The target is a GFA family protein from Gammaproteobacteria.

Target sequence: MKDYAKGSCLCKNIQFRINFPSKWVAHCHCEKCRKTHGAGYVTWVGIEDSKFHITTGEKIVQWYKSSAEAQRGFCQSCGSSLFFKSSEWPNEIHIALGVFDDPMDKSPSNNAFFENHVDWMPIDEQLNIVNP

Starting binder sequence: GKEPTAAEADELYSILVFNLTREERERMERGPAAISAEFLARVLKRDAPRMSKRNRDRVRQIIRRIA

Structure prediction before any mutation:
Amino acid sequence: MKDYAKGSCLCKNIQFRINFPSKWVAHCHCEKCRKTHGAGYVTWVGIEDSKFHITTGEKIVQWYKSSAEAQRGFCQSCGSSLFFKSSEWPNEIHIALGVFDDPMDKSPSNNAFFENHVDWMPIDEQLNIVNP
Amino acid sequence: GKEPTAAEADELYSILVFNLTREERERMERGPAAISAEFLARVLKRDAPRMSKRNRDRVRQIIRRIA
């Protein structure tokens, strides 16, 4: 396996890469993730800031401040929701697994914010079930 | 006692990340030397009901190796 993974938004105007290892992969069931992505949960990859690079289209990423602590990055051209940053995770960027074009080095380990899960979405019971 | 290997420390962070407080995440990020059997046992005792059997067993396996 190569030591990096690339990803992009739907329109490809934003392209990025990360260097392995990723820190974690988890399913987030919180309401903000569900609303932002129109999904039953969002699978995120935690990446150390120094291992993440936007290679094309950095100025096309628009950031929405979703709380006092957090902002969510999306492509202003096509609407793809890509990134999450929070002061609670000061050295990490979180990237939606679904926008990677290459395989990830880890599988999901957790169902986070599970109190907000929707009953129509199947869950992997072999993962931790947590409410941070 | 031993330290976790770099690979074990990476795996432990991935398993435990949403059970840890911010301070505990920072502790683990300092490196394998900050990850003692006693620290892991404390987290496991606190959080076992929220962990899968597979993940609890893996953490216990590492604790036994480094204790």

All structures and binding effects described here are computed, and none has been measured.

## Step 1: R25W

If R25W is introduced into helix 2 of the binder, predicted binding is impaired. The arginine hydrogen-bonds to the backbone of target E88 and lies against target W89, whereas the tryptophan touches only target P90. Binder N55 gains a backbone partner in target S109, but binder Y13 loses target W24 and E92. The rigid ring probably cannot match arginine's flexible reach. The starting design remains the incumbent, the best design so far.

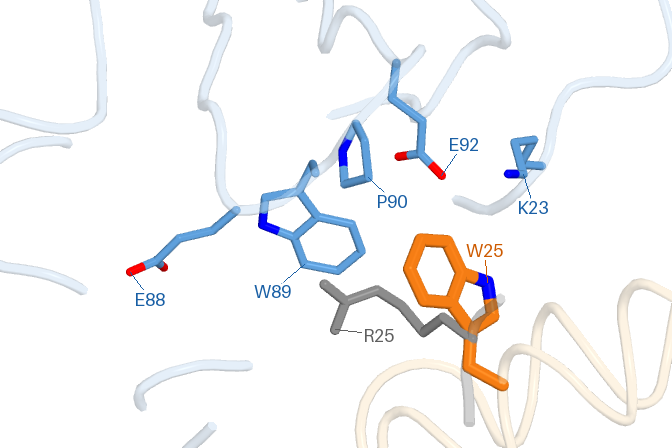
R25W near target E88, W89 and P90, with the old side chain gray, the new one orange and target residues blue. Dashes in these pictures mark polar contacts in a single prediction; the discussion ignores those that don't recur across predictions.

## Step 2: I15F

The binder with I15F, in helix 1, roughly matches the incumbent in predicted binding. The backbone at this position keeps its hydrogen bond to target N128 but loses the one to N110, while the new ring rests on target S109. Binder R50 and M51 also lose their target contacts. The added packing may only offset these losses, and I15 stays.

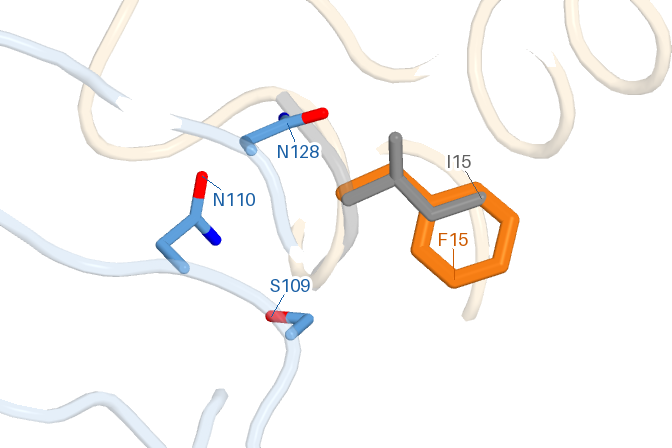
I15F with target S109, N110 and N128.

## Step 3: V17E and F18L

With V17E and F18L together in helix 1, predicted binding falls sharply. In the incumbent, V17 lies against target W24 and W89, and F18 sits among these tryptophans and target A26, N110, A112, V130 and P132. The variant has no reliable modelled pose. Adding charge and removing a ring could each harm this largely nonpolar patch, and both substitutions are discarded.

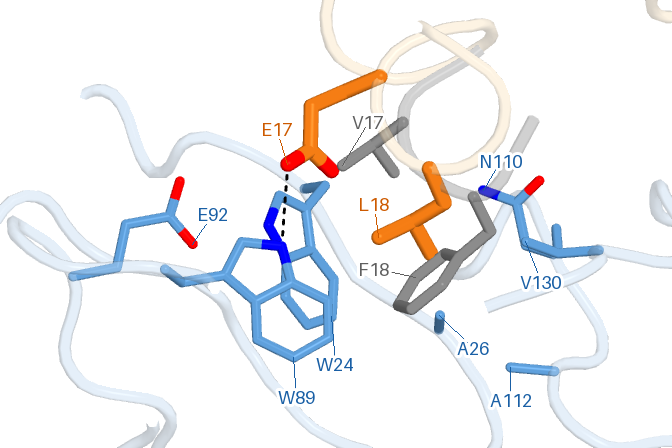
V17E and F18L with target W24, A26, W89, N110, A112 and V130.

## Step 4: E29A and R50Q

For the variant with E29A and R50Q, the computed result is a binding gain. In helix 2, E29 forms a salt bridge with target K23 but sits near the like charge of target E92; alanine makes no lasting contact. In helix 3, Q50 keeps the backbone hydrogen bond to target I129, adds packing on V130 and bonds to the N131 backbone. Relieved repulsion, the new contacts or both may be responsible. The pair is carried forward.

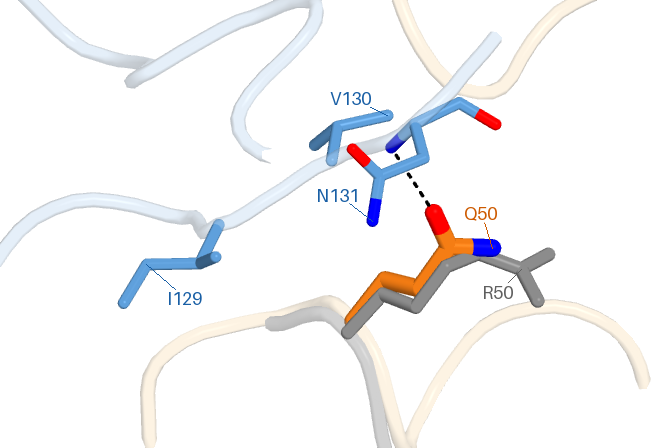
R50Q with target I129, V130 and N131.

## Step 5: N19L

If N19L is made in helix 1, predicted binding improves. The asparagine only grazes target N128 and V130, while leucine settles against V130. A nonpolar side chain plausibly suits this valine better than an amide does. L19 joins the incumbent.

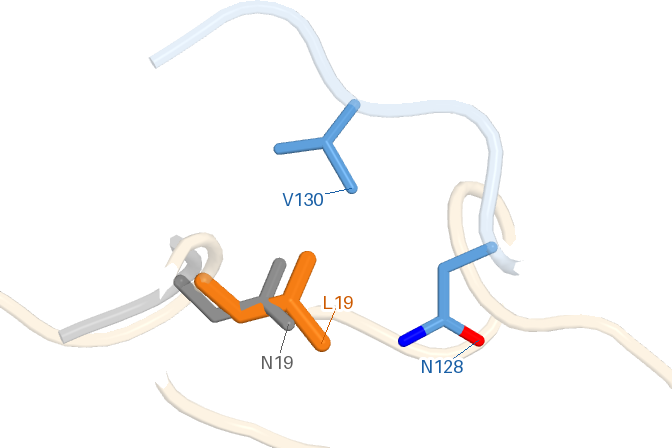
N19L with target N128 and V130.

## Step 6: R22N

The binder with R22N, in helix 2, is predicted to bind about as well as the incumbent. Arginine rests on target P90, and the shorter asparagine only brushes target E88. Binder Y13 and R25 lose contacts, while binder R54 gains a hydrogen bond to the target Q126 backbone. The arginine appears dispensable here, but the incumbent is unchanged.

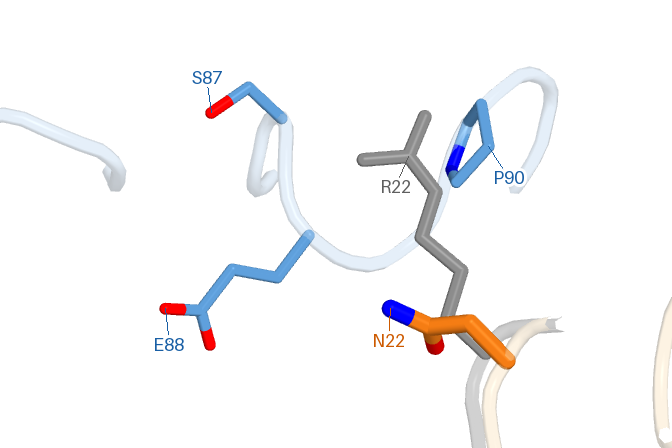
R22N with target S87, E88 and P90.

## Step 7: S52D

With S52D, in the loop between helices 3 and 4, predicted binding stays about level. Like serine, aspartate packs against target Q126 and L127 and bonds through its backbone to N128. It lacks serine's hydrogen bond to the Q126 backbone, which suggests that this bond is not essential. S52D is not adopted.

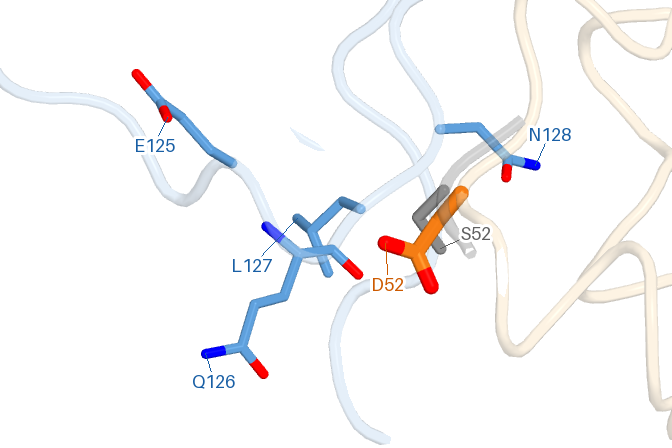
S52D with target E125, Q126, L127 and N128.

## Step 8: R25Y

For R25Y, in helix 2, the computed result is a large loss of binding. Tyrosine gives up arginine's contacts with target E88 and W89 and hydrogen-bonds to target K23 and E92 instead. Binder Y13 loses E92 and W24, and binder R22 leaves P90. New contacts from binder S14, R54 and N55 evidently do not compensate. As in step 1, a ring here seems to unsettle its neighbors, and R25 is retained.

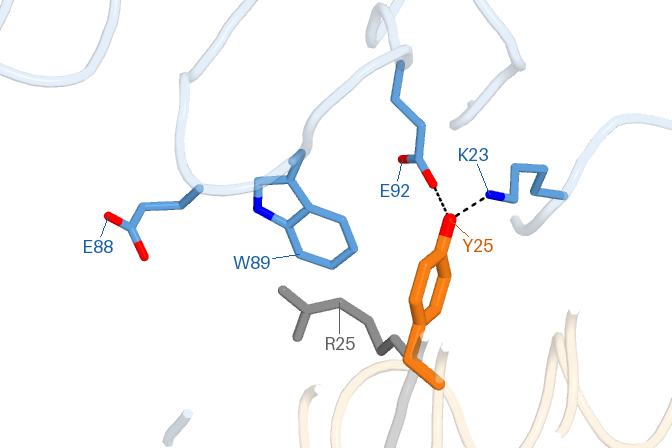
R25Y with target K23, E88, W89 and E92.

## Step 9: S52T

If S52T is placed in the binder's loop, predicted binding improves. Threonine keeps the packing on target Q126 and L127 and the backbone bond to N128, but loses the hydrogen bond to Q126. Aspartate makes the same contacts without a gain, so contacts alone do not explain the result. The branched side chain may fit more snugly or steady the loop. T52 is carried forward.

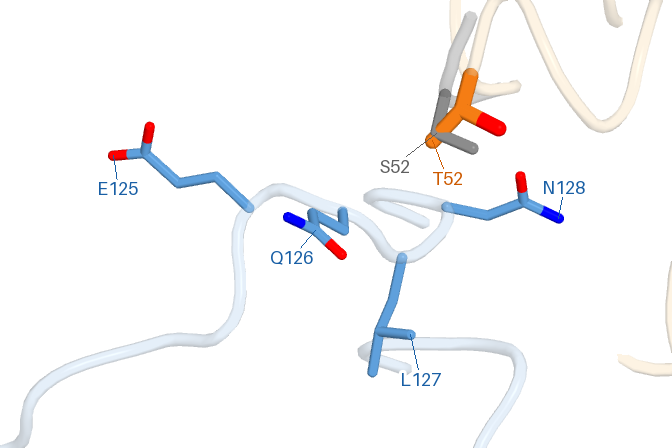
S52T with target E125, Q126, L127 and N128.

## Step 10: L19A

The binder with L19A falls far short of the incumbent in predicted binding. Alanine cannot reach from helix 1 to target V130 as leucine does, and it makes no stable target contact. Together with step 5, this suggests that the position needs both nonpolar character and length. L19 stays.

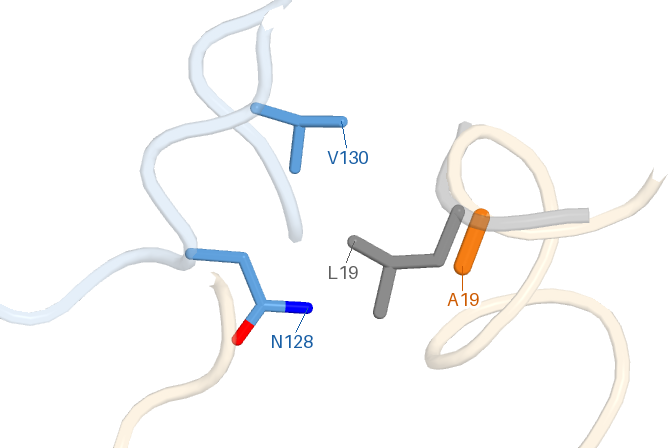
L19A with target N128 and V130.

## Step 11: D10Y

With D10Y, in helix 1, predicted binding drops steeply. The aspartate's salt bridge to target K106 gives way to tyrosine packing on target P21. Binder S14 also loses K106 and binder V17 loses W89, although binder R25 gains a salt bridge to target E88. The charge pair probably anchors this part of the helix, and D10 is kept.

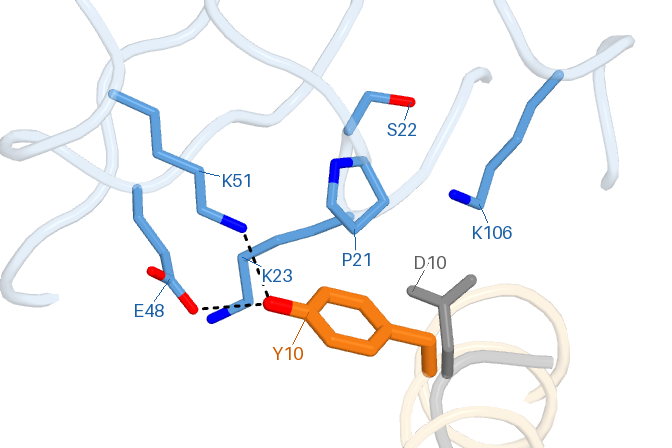
D10Y with target P21, S22, K23 and K106.

## Step 12: F18W

For F18W, in helix 1, the computed result is weaker binding. Tryptophan keeps all of phenylalanine's partners and also reaches target F113, but binder Q50 loses its packing on target V130. The larger ring may crowd a site that phenylalanine already fills, so the extra contact brings no net benefit. The substitution is dropped.

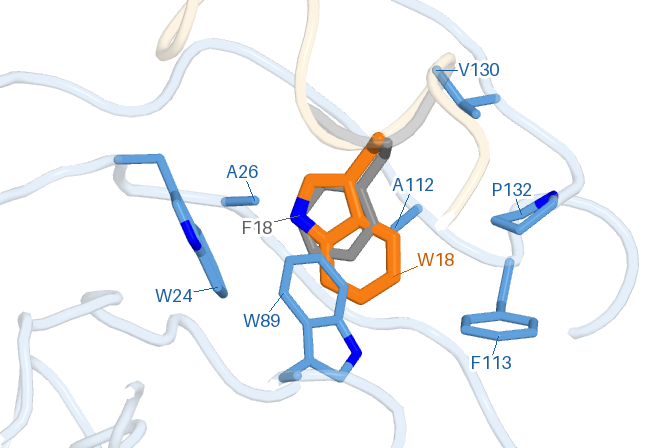
F18W with target W24, A26, W89, A112, F113, V130 and P132.

## Step 13: I15V and F18L

If I15V and F18L are combined in helix 1, predicted binding is severely impaired. V15 preserves the backbone hydrogen bonds to target N110 and N128. L18 still touches target W89, N110 and A112 but loses W24, A26, V130 and P132, and binder Q50 also leaves V130. An underfilled site at position 18 is the likelier cause, though F18L is not tested alone. Neither substitution is kept.

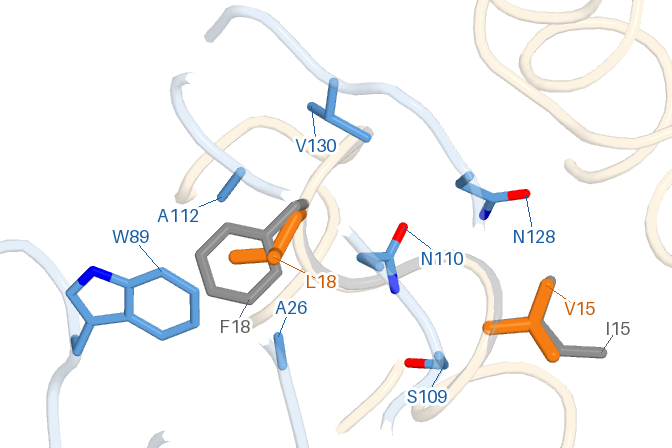
I15V and F18L with target A26, W89, S109, N110, A112, N128 and V130.

## Step 14: Q50A and T52M

The binder with Q50A and T52M is predicted to bind far more weakly than the incumbent. At the end of helix 3, A50 retains the backbone bond to target I129 but loses V130 and N131. In the loop, M52 keeps threonine's partners, while binder I15 loses its bond to target N110. The lost glutamine contacts and the bulkier methionine could both contribute. The incumbent stands.

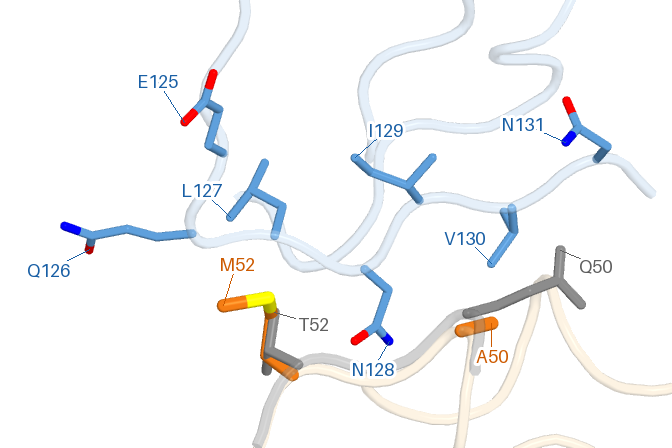
Q50A and T52M with target E125, Q126, L127, N128, I129, V130 and N131.

## Step 15: R22N and R25V

With R22N and R25V in helix 2, predicted binding declines sharply. These arginines contact target E88, W89 and P90 in the incumbent, and without them no dependable pose emerges. R22N is roughly neutral in step 6, so suspicion falls on valine, which is short and cannot hydrogen-bond through its side chain. A joint effect remains possible, and both arginines are retained.

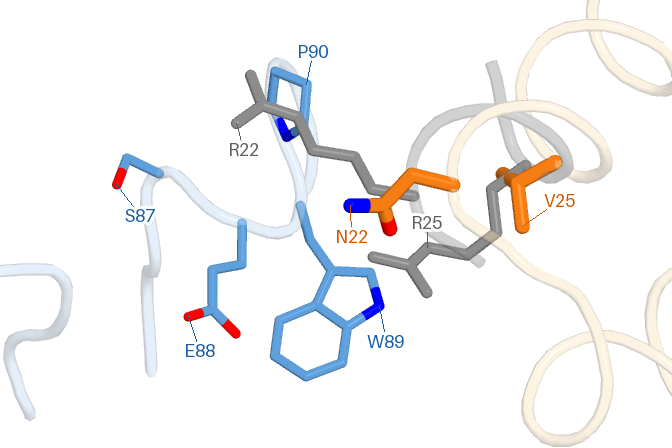
R22N and R25V with target S87, E88, W89 and P90.

## Step 16: E26I

For E26I, in helix 2, the computed result is near parity with the incumbent. Both side chains rest on target P90, suggesting that this contact does not depend on charge. Binder R22 gains a hydrogen bond to the target S87 backbone, while binder T52 loses its packing on Q126. E26 stays.

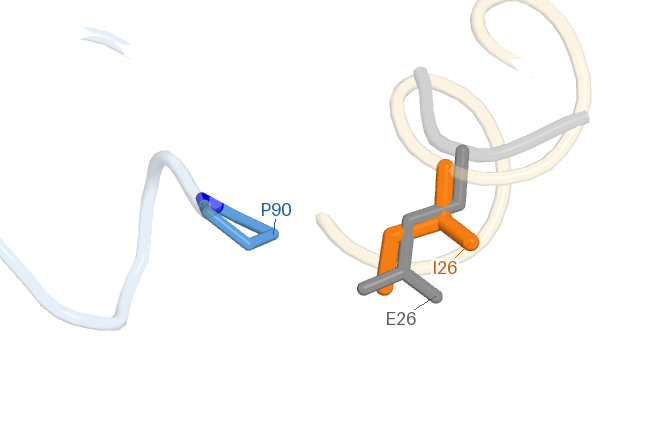
E26I with target P90.

## The best design and what the predictions favor

The best design carries N19L, E29A, R50Q and S52T. It is predicted to bind far better than the starting design, and its interface is modelled with confidence.

Final binder sequence: GKEPTAAEADELYSILVFLLTREERERMARGPAAISAEFLARVLKRDAPQMTKRNRDRVRQIIRRIA

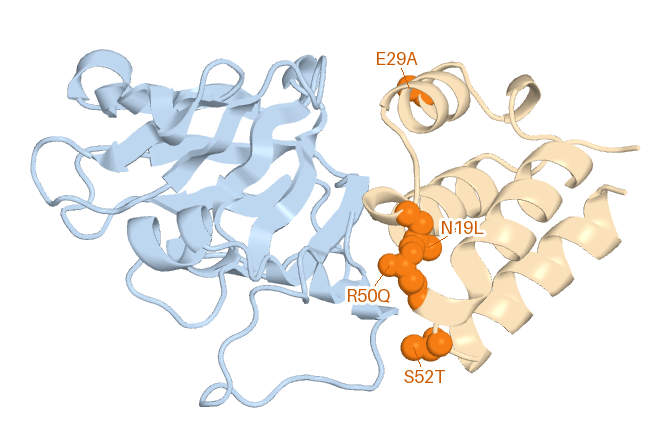
The final complex, with the target pale blue, the binder pale orange and side chains that differ from the start as orange spheres.

The predictions favor a nonpolar center on binder helix 1. F18 fills the site around target W24, W89, A112 and V130, flanked by V17 on the tryptophans and a leucine-sized side chain at position 19 on V130. Around this center, they favor an acidic binder residue 10 facing target K106 and arginine at binder position 25 reaching target E88 and W89. Binder Y13, S14 and I15 add hydrogen bonds to target E92, S109, N110 and N128.

Along target Q126 to N131, the favored binder residues are threonine at 52 and glutamine at 50, the latter supported only by paired substitutions, including its arrival with A29. Binder positions 15, 22 and 26 tolerate the single substitutions tried, without gain.

The predictions argue against aromatic rings at binder positions 10 and 25, alanine at 19 and tryptophan at 18. Less directly, they disfavor leucine at 18, a charge at 17, valine at 25 and the pairing of A50 with M52.